The target was the putative chaperone-modulator protein CbpM from Legionella jordanis: MTRENKESGVLEGEDFFYLSLQQVSCSFGVSEKIIFDILDEGIVETQFNENKELQFDSEAIGRIRMVLRLHQDLGVNFPGAALALQLLQEIERLENLLSQK

The starting design was a minibinder of 86 residues: SNKDKKDKLFKRMLKKAENIEKILKESGLLSEEAEGILGFIKDAIKDRDVDSVEGFLEVLAEEVKDNEEVQKVIAEIQELAAEAKQ

This is the structural model for those sequences.
Amino acid sequence: MTRENKESGVLEGEDFFYLSLQQVSCSFGVSEKIIFDILDEGIVETQFNENKELQFDSEAIGRIRMVLRLHQDLGVNFPGAALALQLLQEIERLENLLSQK
Amino acid sequence: SNKDKKDKLFKRMLKKAENIEKILKESGLLSEEAEGILGFIKDAIKDRDVDSVEGFLEVLAEEVKDNEEVQKVIAEIQELAAEAKQ
């Protein structure tokens, strides 16, 4: 019977995907100021790496992209896009509750 | 029509993005970062979001800067993206 080595060893690497502020700004073609304006709406929790630099996981990047697309497609300002995102998430939550009960 | 021409460009971009993923996966070089960035590239292509395609491609190019084969495919997608903006 072969014993698994996984439990006795240290796992290497992180499973998390992160981009820096500069990478997010570059990816969306917007200034860092615009990213900060979106962050001020509170739709993502700010995260910092070990060097106290902003980092963004996949969920944060996706939410920022959604805000930018809502702004572009609907012509709403960032507060309006953030509200729309929040309402869409609440609708999903309520739909899930209804399907379970 | 111009709509049909752009549809072909985005389909070619998507196929090339999938090829990048295949190349990296088969060589054992598909990091979590590259995979995540490629995911956003493919989503942006599907949404016809050329600016995001270009931006994420630049981030991907730096992430995999030592892979000449992938750099060539990235450049091909960049050319298609530039054509789609015209």
């Amino acid at each position: 019977m072969t014993r698994e080595n996984k439990e006795s060893g240290v796992l290497e690497g992180e499973d998390f995907f992160y981009l820096s502020l500069q990478q997010v700004s570059c990816s969306f073609g917007v200034s860092e100021k615009i990213i900060f304006d979106i962050l001020d709406e509170g739709i993502v929790e700010t995260q910092f790496n070990e060097n106290k630099e902003l980092q963004f996981d996949s969920e944060a990047i996706g939410r920022i992209r959604m805000v930018l697309r809502l702004h572009q497609d609907l012509g709403v300002n960032f507060p309006g896009a953030a509200l729309a995102l929040q309402l869409l998430q609440e609708i999903e939550r309520l739909e899930n509750l209804l399907s379970q009960k | 029509s111009n709509k049909d021409k752009k549809d072909k460009l985005f389909k070619r971009m998507l196929k090339k993005a999938e090829n990048i993923e295949k190349i990296l996966k088969e060589s054992g070089l598909l990091s979590e970062e590259a995979e995540g960035i490629l995911g956003f590239i493919k989503d942006a292509i599907k949404d016809r979001d050329v600016d995001s395609v270009e931006g994420f491609l630049e981030v991907l190019a730096e992430e995999v800067k030592d892979n000449e084969e992938v750099q060539k495919v990235i450049a091909e997608i960049q050319e298609l993206a530039a054509e789609a903006k015209q």

The site on CbpM combined loop residues F17 and L19 with helical residues Q23, C26, S27, F28, S58, I61, G62, R65 and R69. From the binder's second helix, E33 lay against target F17, I37 against F17 and L19, and F40 against F17, S58, I61 and G62. Binder D47, and D49 in the following loop, formed salt bridges with target R65. The third helix brought binder F56, E58 and V59 to the target stretch from Q23 to F28. All structures and binding outcomes here were computed, and none came from measurement.

## Step 1: F56I

Binder F56, in the third helix, rested on target S27, F28 and I61. When F56I was introduced into the starting design, predicted binding declined.

The variant could not be placed on the target with confidence, so it had no reliable contacts to inspect. A smaller, branched isoleucine probably could not cover the surface spanned by the flat ring. The starting design remained the incumbent, meaning the best design so far.

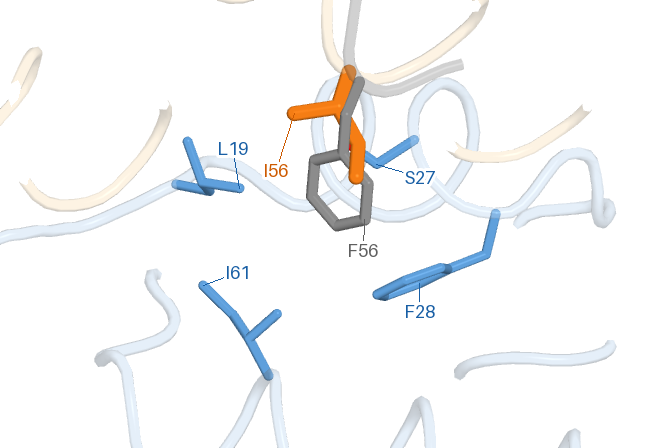
F56I is shown with the old side chain in gray, the new one in orange, and target L19, S27, F28 and I61 in blue. Dashes in these pictures mark polar contacts in a single prediction; the text follows the consensus of the predictions, so the two can differ.

## Step 2: S31T/D51K

Binder S31 sat in a loop with no consistent target contact, while D51, in the third helix, grazed target S27. From what the model said, S31T/D51K likely enhanced binding.

T31 also had no regular partner, but K51 settled against target G29. Lysine's longer reach may have helped, as may removing an acid near binder D47 and D49, though neither replacement was tested alone. Both were carried forward.

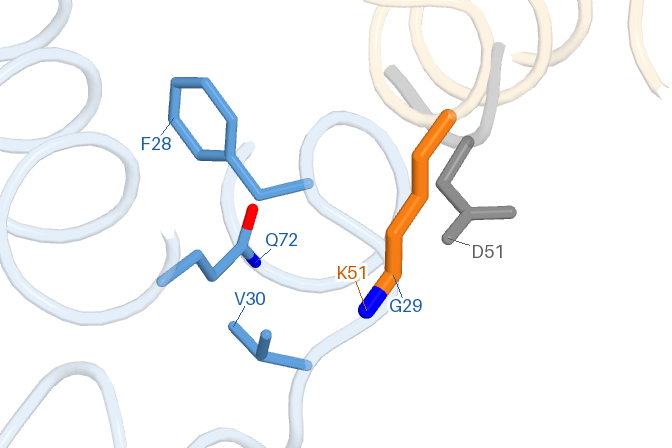
D51K is shown with target F28, G29, V30 and Q72.

## Step 3: E21Y/F40A

Binder E21, in the first helix, had no lasting contact with the target, whereas F40 lay across target F17, S58, I61 and G62. With E21Y/F40A made, binding was expected to be far poorer.

No dependable bound arrangement emerged. Cutting the ring back to a methyl group probably emptied a central part of the interface, although a contribution from Y21 could not be excluded. The pair was dropped.

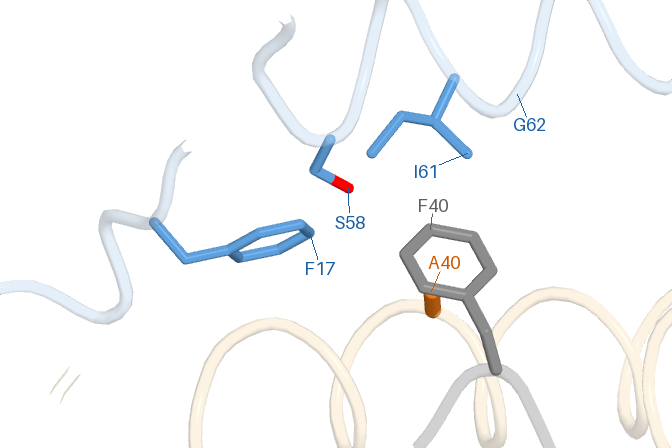
F40A is shown with target F17, S58, I61 and G62.

## Step 4: E33Y

In the incumbent, E33 of the second helix only brushed target F17. Swapped into this design, E33Y impaired predicted binding.

Y33 leaned on target Q23. Elsewhere, binder I37 lost its contact with target L19, and binder D49 took over from D47 in packing against target R69. Accommodating the bulky ring may have shifted the helix. The incumbent was kept.

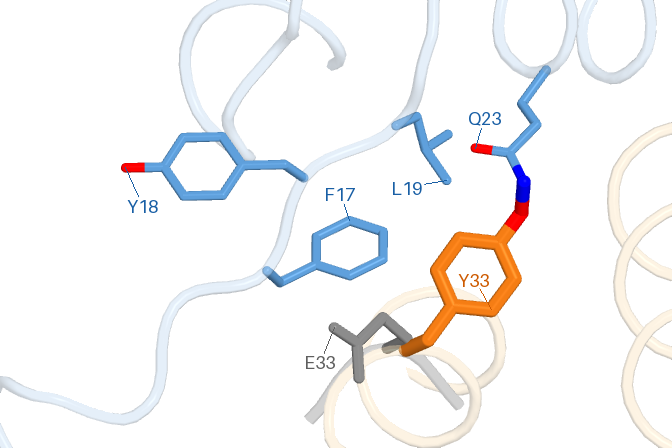
E33Y is shown with target F17, Y18, L19 and Q23.

## Step 5: E33K

The same binder glutamate, with its marginal contact to target F17, was replaced by lysine. When E33K was introduced into the incumbent, predicted binding improved greatly.

K33 lay along target F17 and hydrogen-bonded to target Q23. Lysine seemed to suit this mixed surface, offering a flexible hydrocarbon stem to the ring and an amino group to the glutamine's amide. E33K joined S31T/D51K in the incumbent.

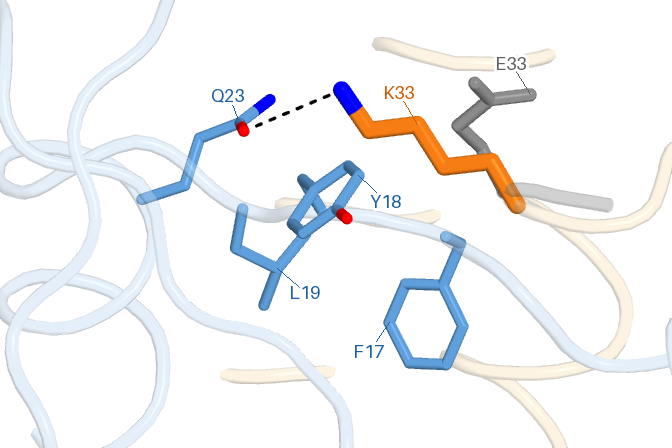
E33K is shown with target F17, Y18, L19 and Q23.

## Step 6: F40L/D47N

In the second helix, binder F40 covered target F17, S58, I61 and G62, and D47 formed salt bridges with target R65 and R69. According to the model, F40L/D47N likely diminished binding by a wide margin.

L40 reached only F17 and I61, while N47 touched R65 with no salt bridge. Binder D43 also lost a hydrogen bond to R65, and binder V59 came away from target C26 and S27. Reduced nonpolar coverage and lost charge pairing were both plausible causes, and this step could not separate them. Neither replacement was kept.

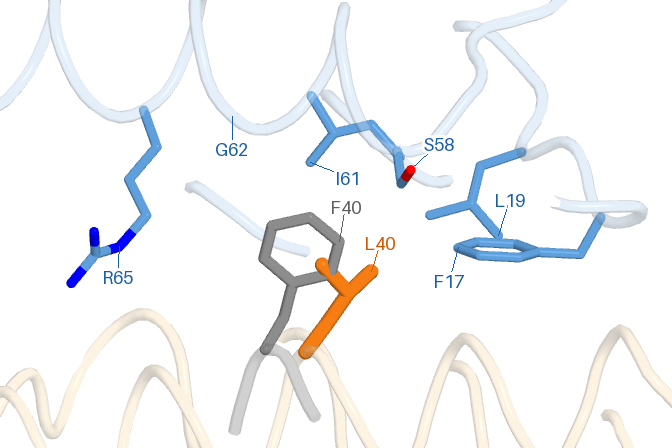
F40L is shown with target F17, L19, S58, I61, G62 and R65.

## Step 7: E32K/G36Y

Binder E32 skimmed target E14, F16 and F17, and G36, one turn along the second helix, lightly touched F17. With E32K/G36Y in place, binding was predicted to be much poorer.

K32 held no consistent contact, while Y36 pressed against target F17 and S58. Binder D47 stopped packing against target R69, and binder K51 lost a hydrogen bond it had been making to the backbone of target G29. A large ring in place of glycine may have wedged the surfaces apart, but the charge reversal could also have mattered. The incumbent stood.

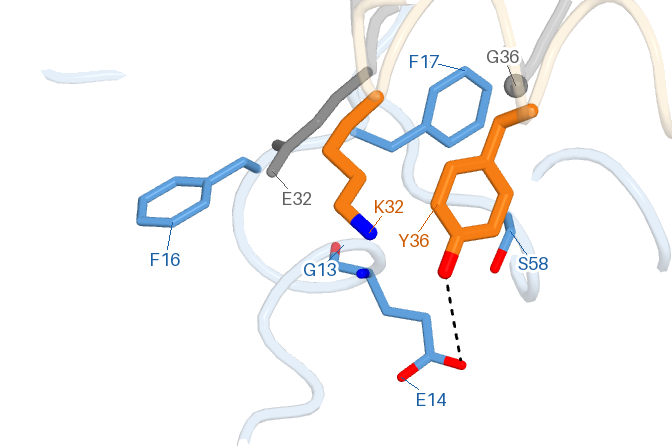
E32K/G36Y is shown with target G13, E14, F16, F17 and S58.

## Step 8: E58W

Binder E58, in the third helix, lay against target C26. Placed in the incumbent, E58W weakened modelled binding.

Despite its size, W58 scarcely reached C26, although binder E32 gained a contact with target D15. The rigid indole perhaps fitted this spot less well than a flexible glutamate. E58 was retained.

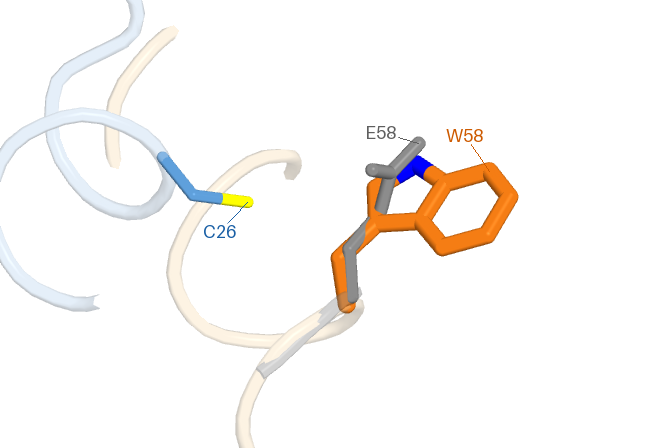
E58W is shown with target C26.

## Step 9: E32A/V59F

Binder E32 had glancing contacts with target E14, F16 and F17, and V59, in the third helix, nestled against target Q23, C26 and S27. The model indicated that E32A/V59F likely reduced binding sharply.

A32 met target D15, F59 kept only Q23, and binder I37 parted from target L19. Phenylalanine may have been too large for the space valine occupied, though its effect was not isolated from that of A32. The pair was set aside.

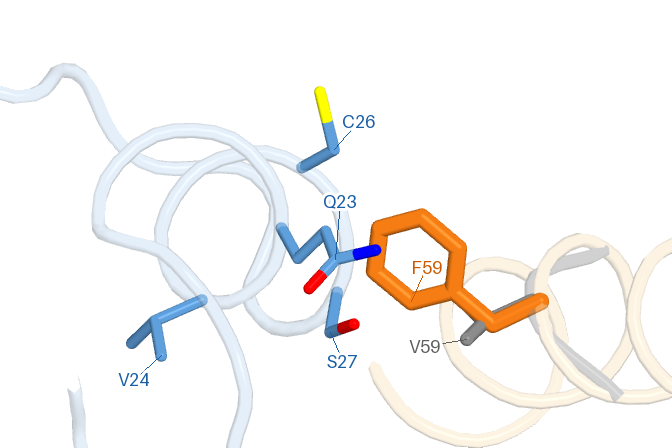
V59F is shown with target Q23, V24, C26 and S27, with the old binder laid onto the new pose.

## Step 10: D43E

Binder D43, in the second helix, was linked to target R65 by a backbone hydrogen bond. When D43E was introduced into the incumbent, predicted binding held about steady.

E43 made only faint contact with R65, while binder E63 gained a hydrogen bond to target Q23. The loss and gain may have roughly cancelled, with the charge unchanged. The incumbent stayed as it was.

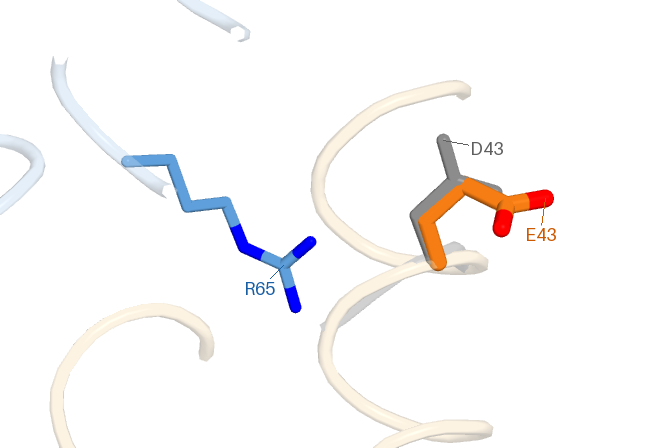
D43E is shown with target R65.

## Step 11: K33L

Binder K33 rested on target F17 and hydrogen-bonded to target Q23. From what the model said, K33L likely diminished binding.

L33 preserved the F17 contact, but its side chain could not form a hydrogen bond. This suggested that lysine's charged tip contributed something that nonpolar packing alone did not supply. K33 was kept.

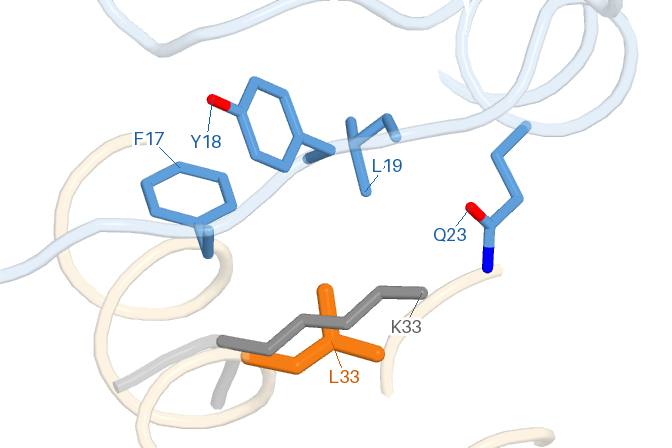
K33L is shown with target F17, Y18, L19 and Q23.

## Step 12: E32P/D43L

Binder E32 lay at the fringe of target E14, F16 and F17, and D43 had its backbone hydrogen bond with target R65. With E32P/D43L made, binding was expected to be better.

P32 grazed F16 and F17, and L43 packed against R65. Binder F56 gained a backbone-to-backbone hydrogen bond with target S27, while binder K51 lost its hydrogen bond to target G29. Leucine may have suited the arginine's hydrocarbon stem, and proline may have steadied the start of the second helix, but their separate effects were unknown. Both entered the incumbent, alongside S31T/E33K/D51K.

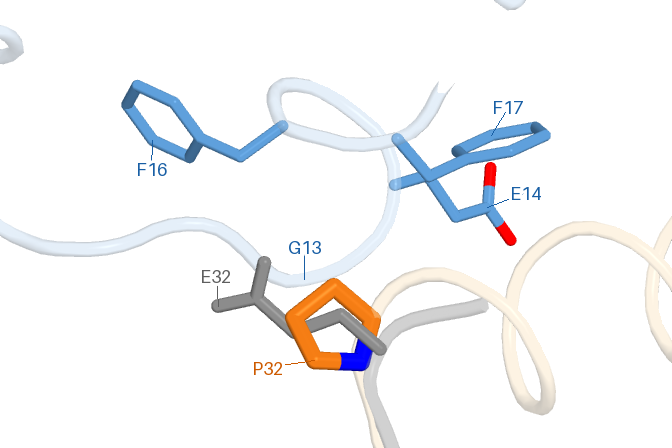
E32P is shown with target G13, E14, F16 and F17.

## Step 13: I37M/D47W

In the second helix, binder I37 sat against target L19, and D47 paired with target R65 and R69. Swapped into the incumbent, I37M/D47W severely impaired predicted binding.

The model gave no trustworthy placement for this variant. Tryptophan could not replace aspartate's salt bridges and may have crowded the arginines, while the more flexible methionine might have loosened the L19 contact. Both replacements were discarded.

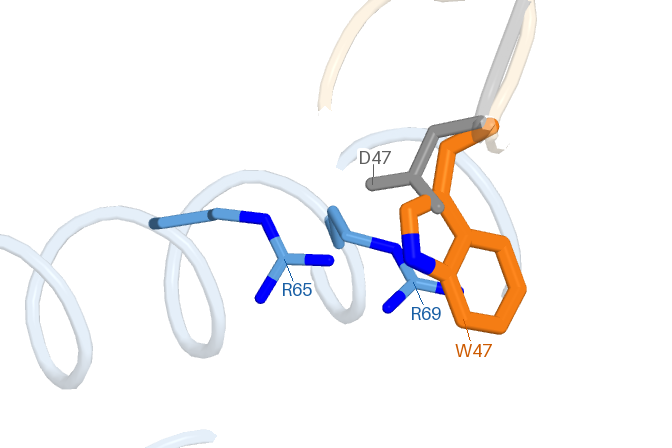
D47W is shown with target R65 and R69, with the variant laid onto the earlier design's pose.

## Step 14: K8R

Binder K8, in the first helix, had no persistent contact with the target. When K8R was introduced, computed binding was essentially unchanged.

R8 did not engage the target either, and exchanging one positive residue for another away from the interface presumably altered little. The replacement was not carried forward.

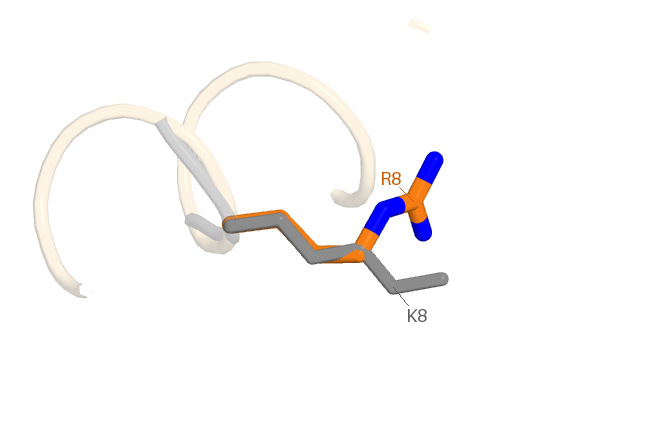
K8R is shown, with no target residue close enough to be drawn.

## Step 15: I37H/K51L

Binder I37 and K51 contacted the target loop residues L19 and G29, respectively. By the model's account, I37H/K51L likely weakened binding greatly.

The bound position became too uncertain to assign contacts. A polar histidine was plausibly a poor partner for L19, and leucine lacked lysine's reach and charge, so either replacement could have been responsible. The incumbent was unchanged.

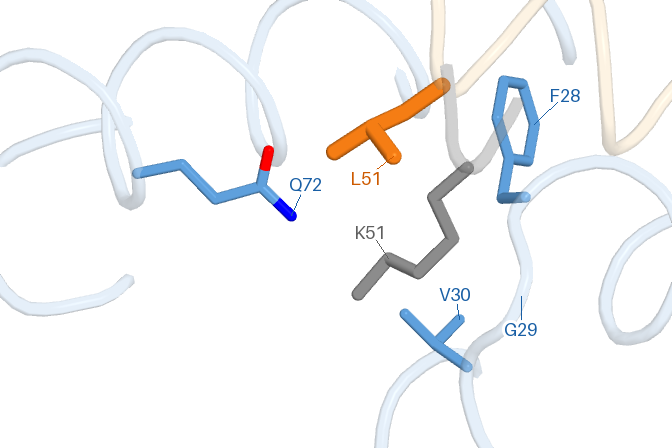
K51L is shown with target F28, G29, V30 and Q72.

## Step 16: D47W/F56T

Binder D47 bridged target R65 and R69, while F56 covered target S27, F28 and I61 and shared a backbone hydrogen bond with S27. With D47W/F56T made, binding was predicted to be far poorer.

The complex could not be modelled with confidence. The pair removed both an acid facing the arginines and a ring whose replacement had been unfavorable in step 1. Both losses may have counted, although D47W was never tested alone. Neither replacement was adopted.

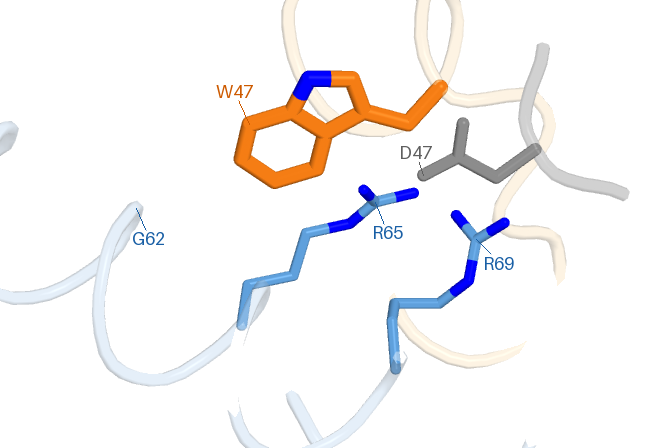
D47W is shown with target G62, R65 and R69.

## The resulting design

The best design overall was the incumbent from step 12, carrying S31T/E32P/E33K/D43L/D51K. Its interface was modelled with confidence, and its predicted binding was far better than that of the starting design.

Its sequence was: SNKDKKDKLFKRMLKKAENIEKILKESGLLTPKAEGILGFIKLAIKDRDVKSVEGFLEVLAEEVKDNEEVQKVIAEIQELAAEAKQ

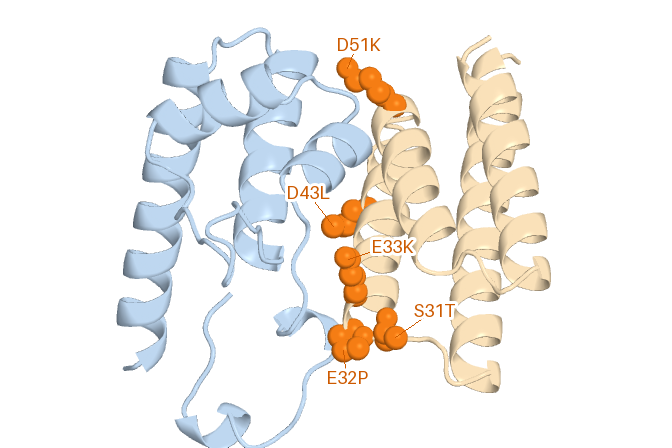
The whole final complex is shown with the target in pale blue, the binder in pale orange, and the side chains that differ from the start as orange spheres.

The predictions favored a binder with a nonpolar center, in which the rings of F40 and F56 both met target I61, I37 lay on target L19, and a compact V59 sat against target Q23, C26 and S27. Of these, only F56 was probed by a single replacement, so support for the others came from contacts and paired changes.

Around that center, the predictions favored side chains matched to their polar neighbors. The clearest case was lysine at binder position 33, which could both lie on target F17 and hydrogen-bond to Q23. The best design also kept an acid at 47 facing target R65 and R69, and glutamate at 58 beside target C26. Binder L43 against R65 and K51 against G29 each arrived in a favorable pair, with P32 and T31 respectively, and could not be credited individually.

The predictions argued against tyrosine or leucine at binder position 33, isoleucine at 56 and tryptophan at 58. Less directly, paired replacements cautioned against shrinking F40, removing the charge at 47, replacing I37 with methionine or histidine, and putting large rings at 36 or 59.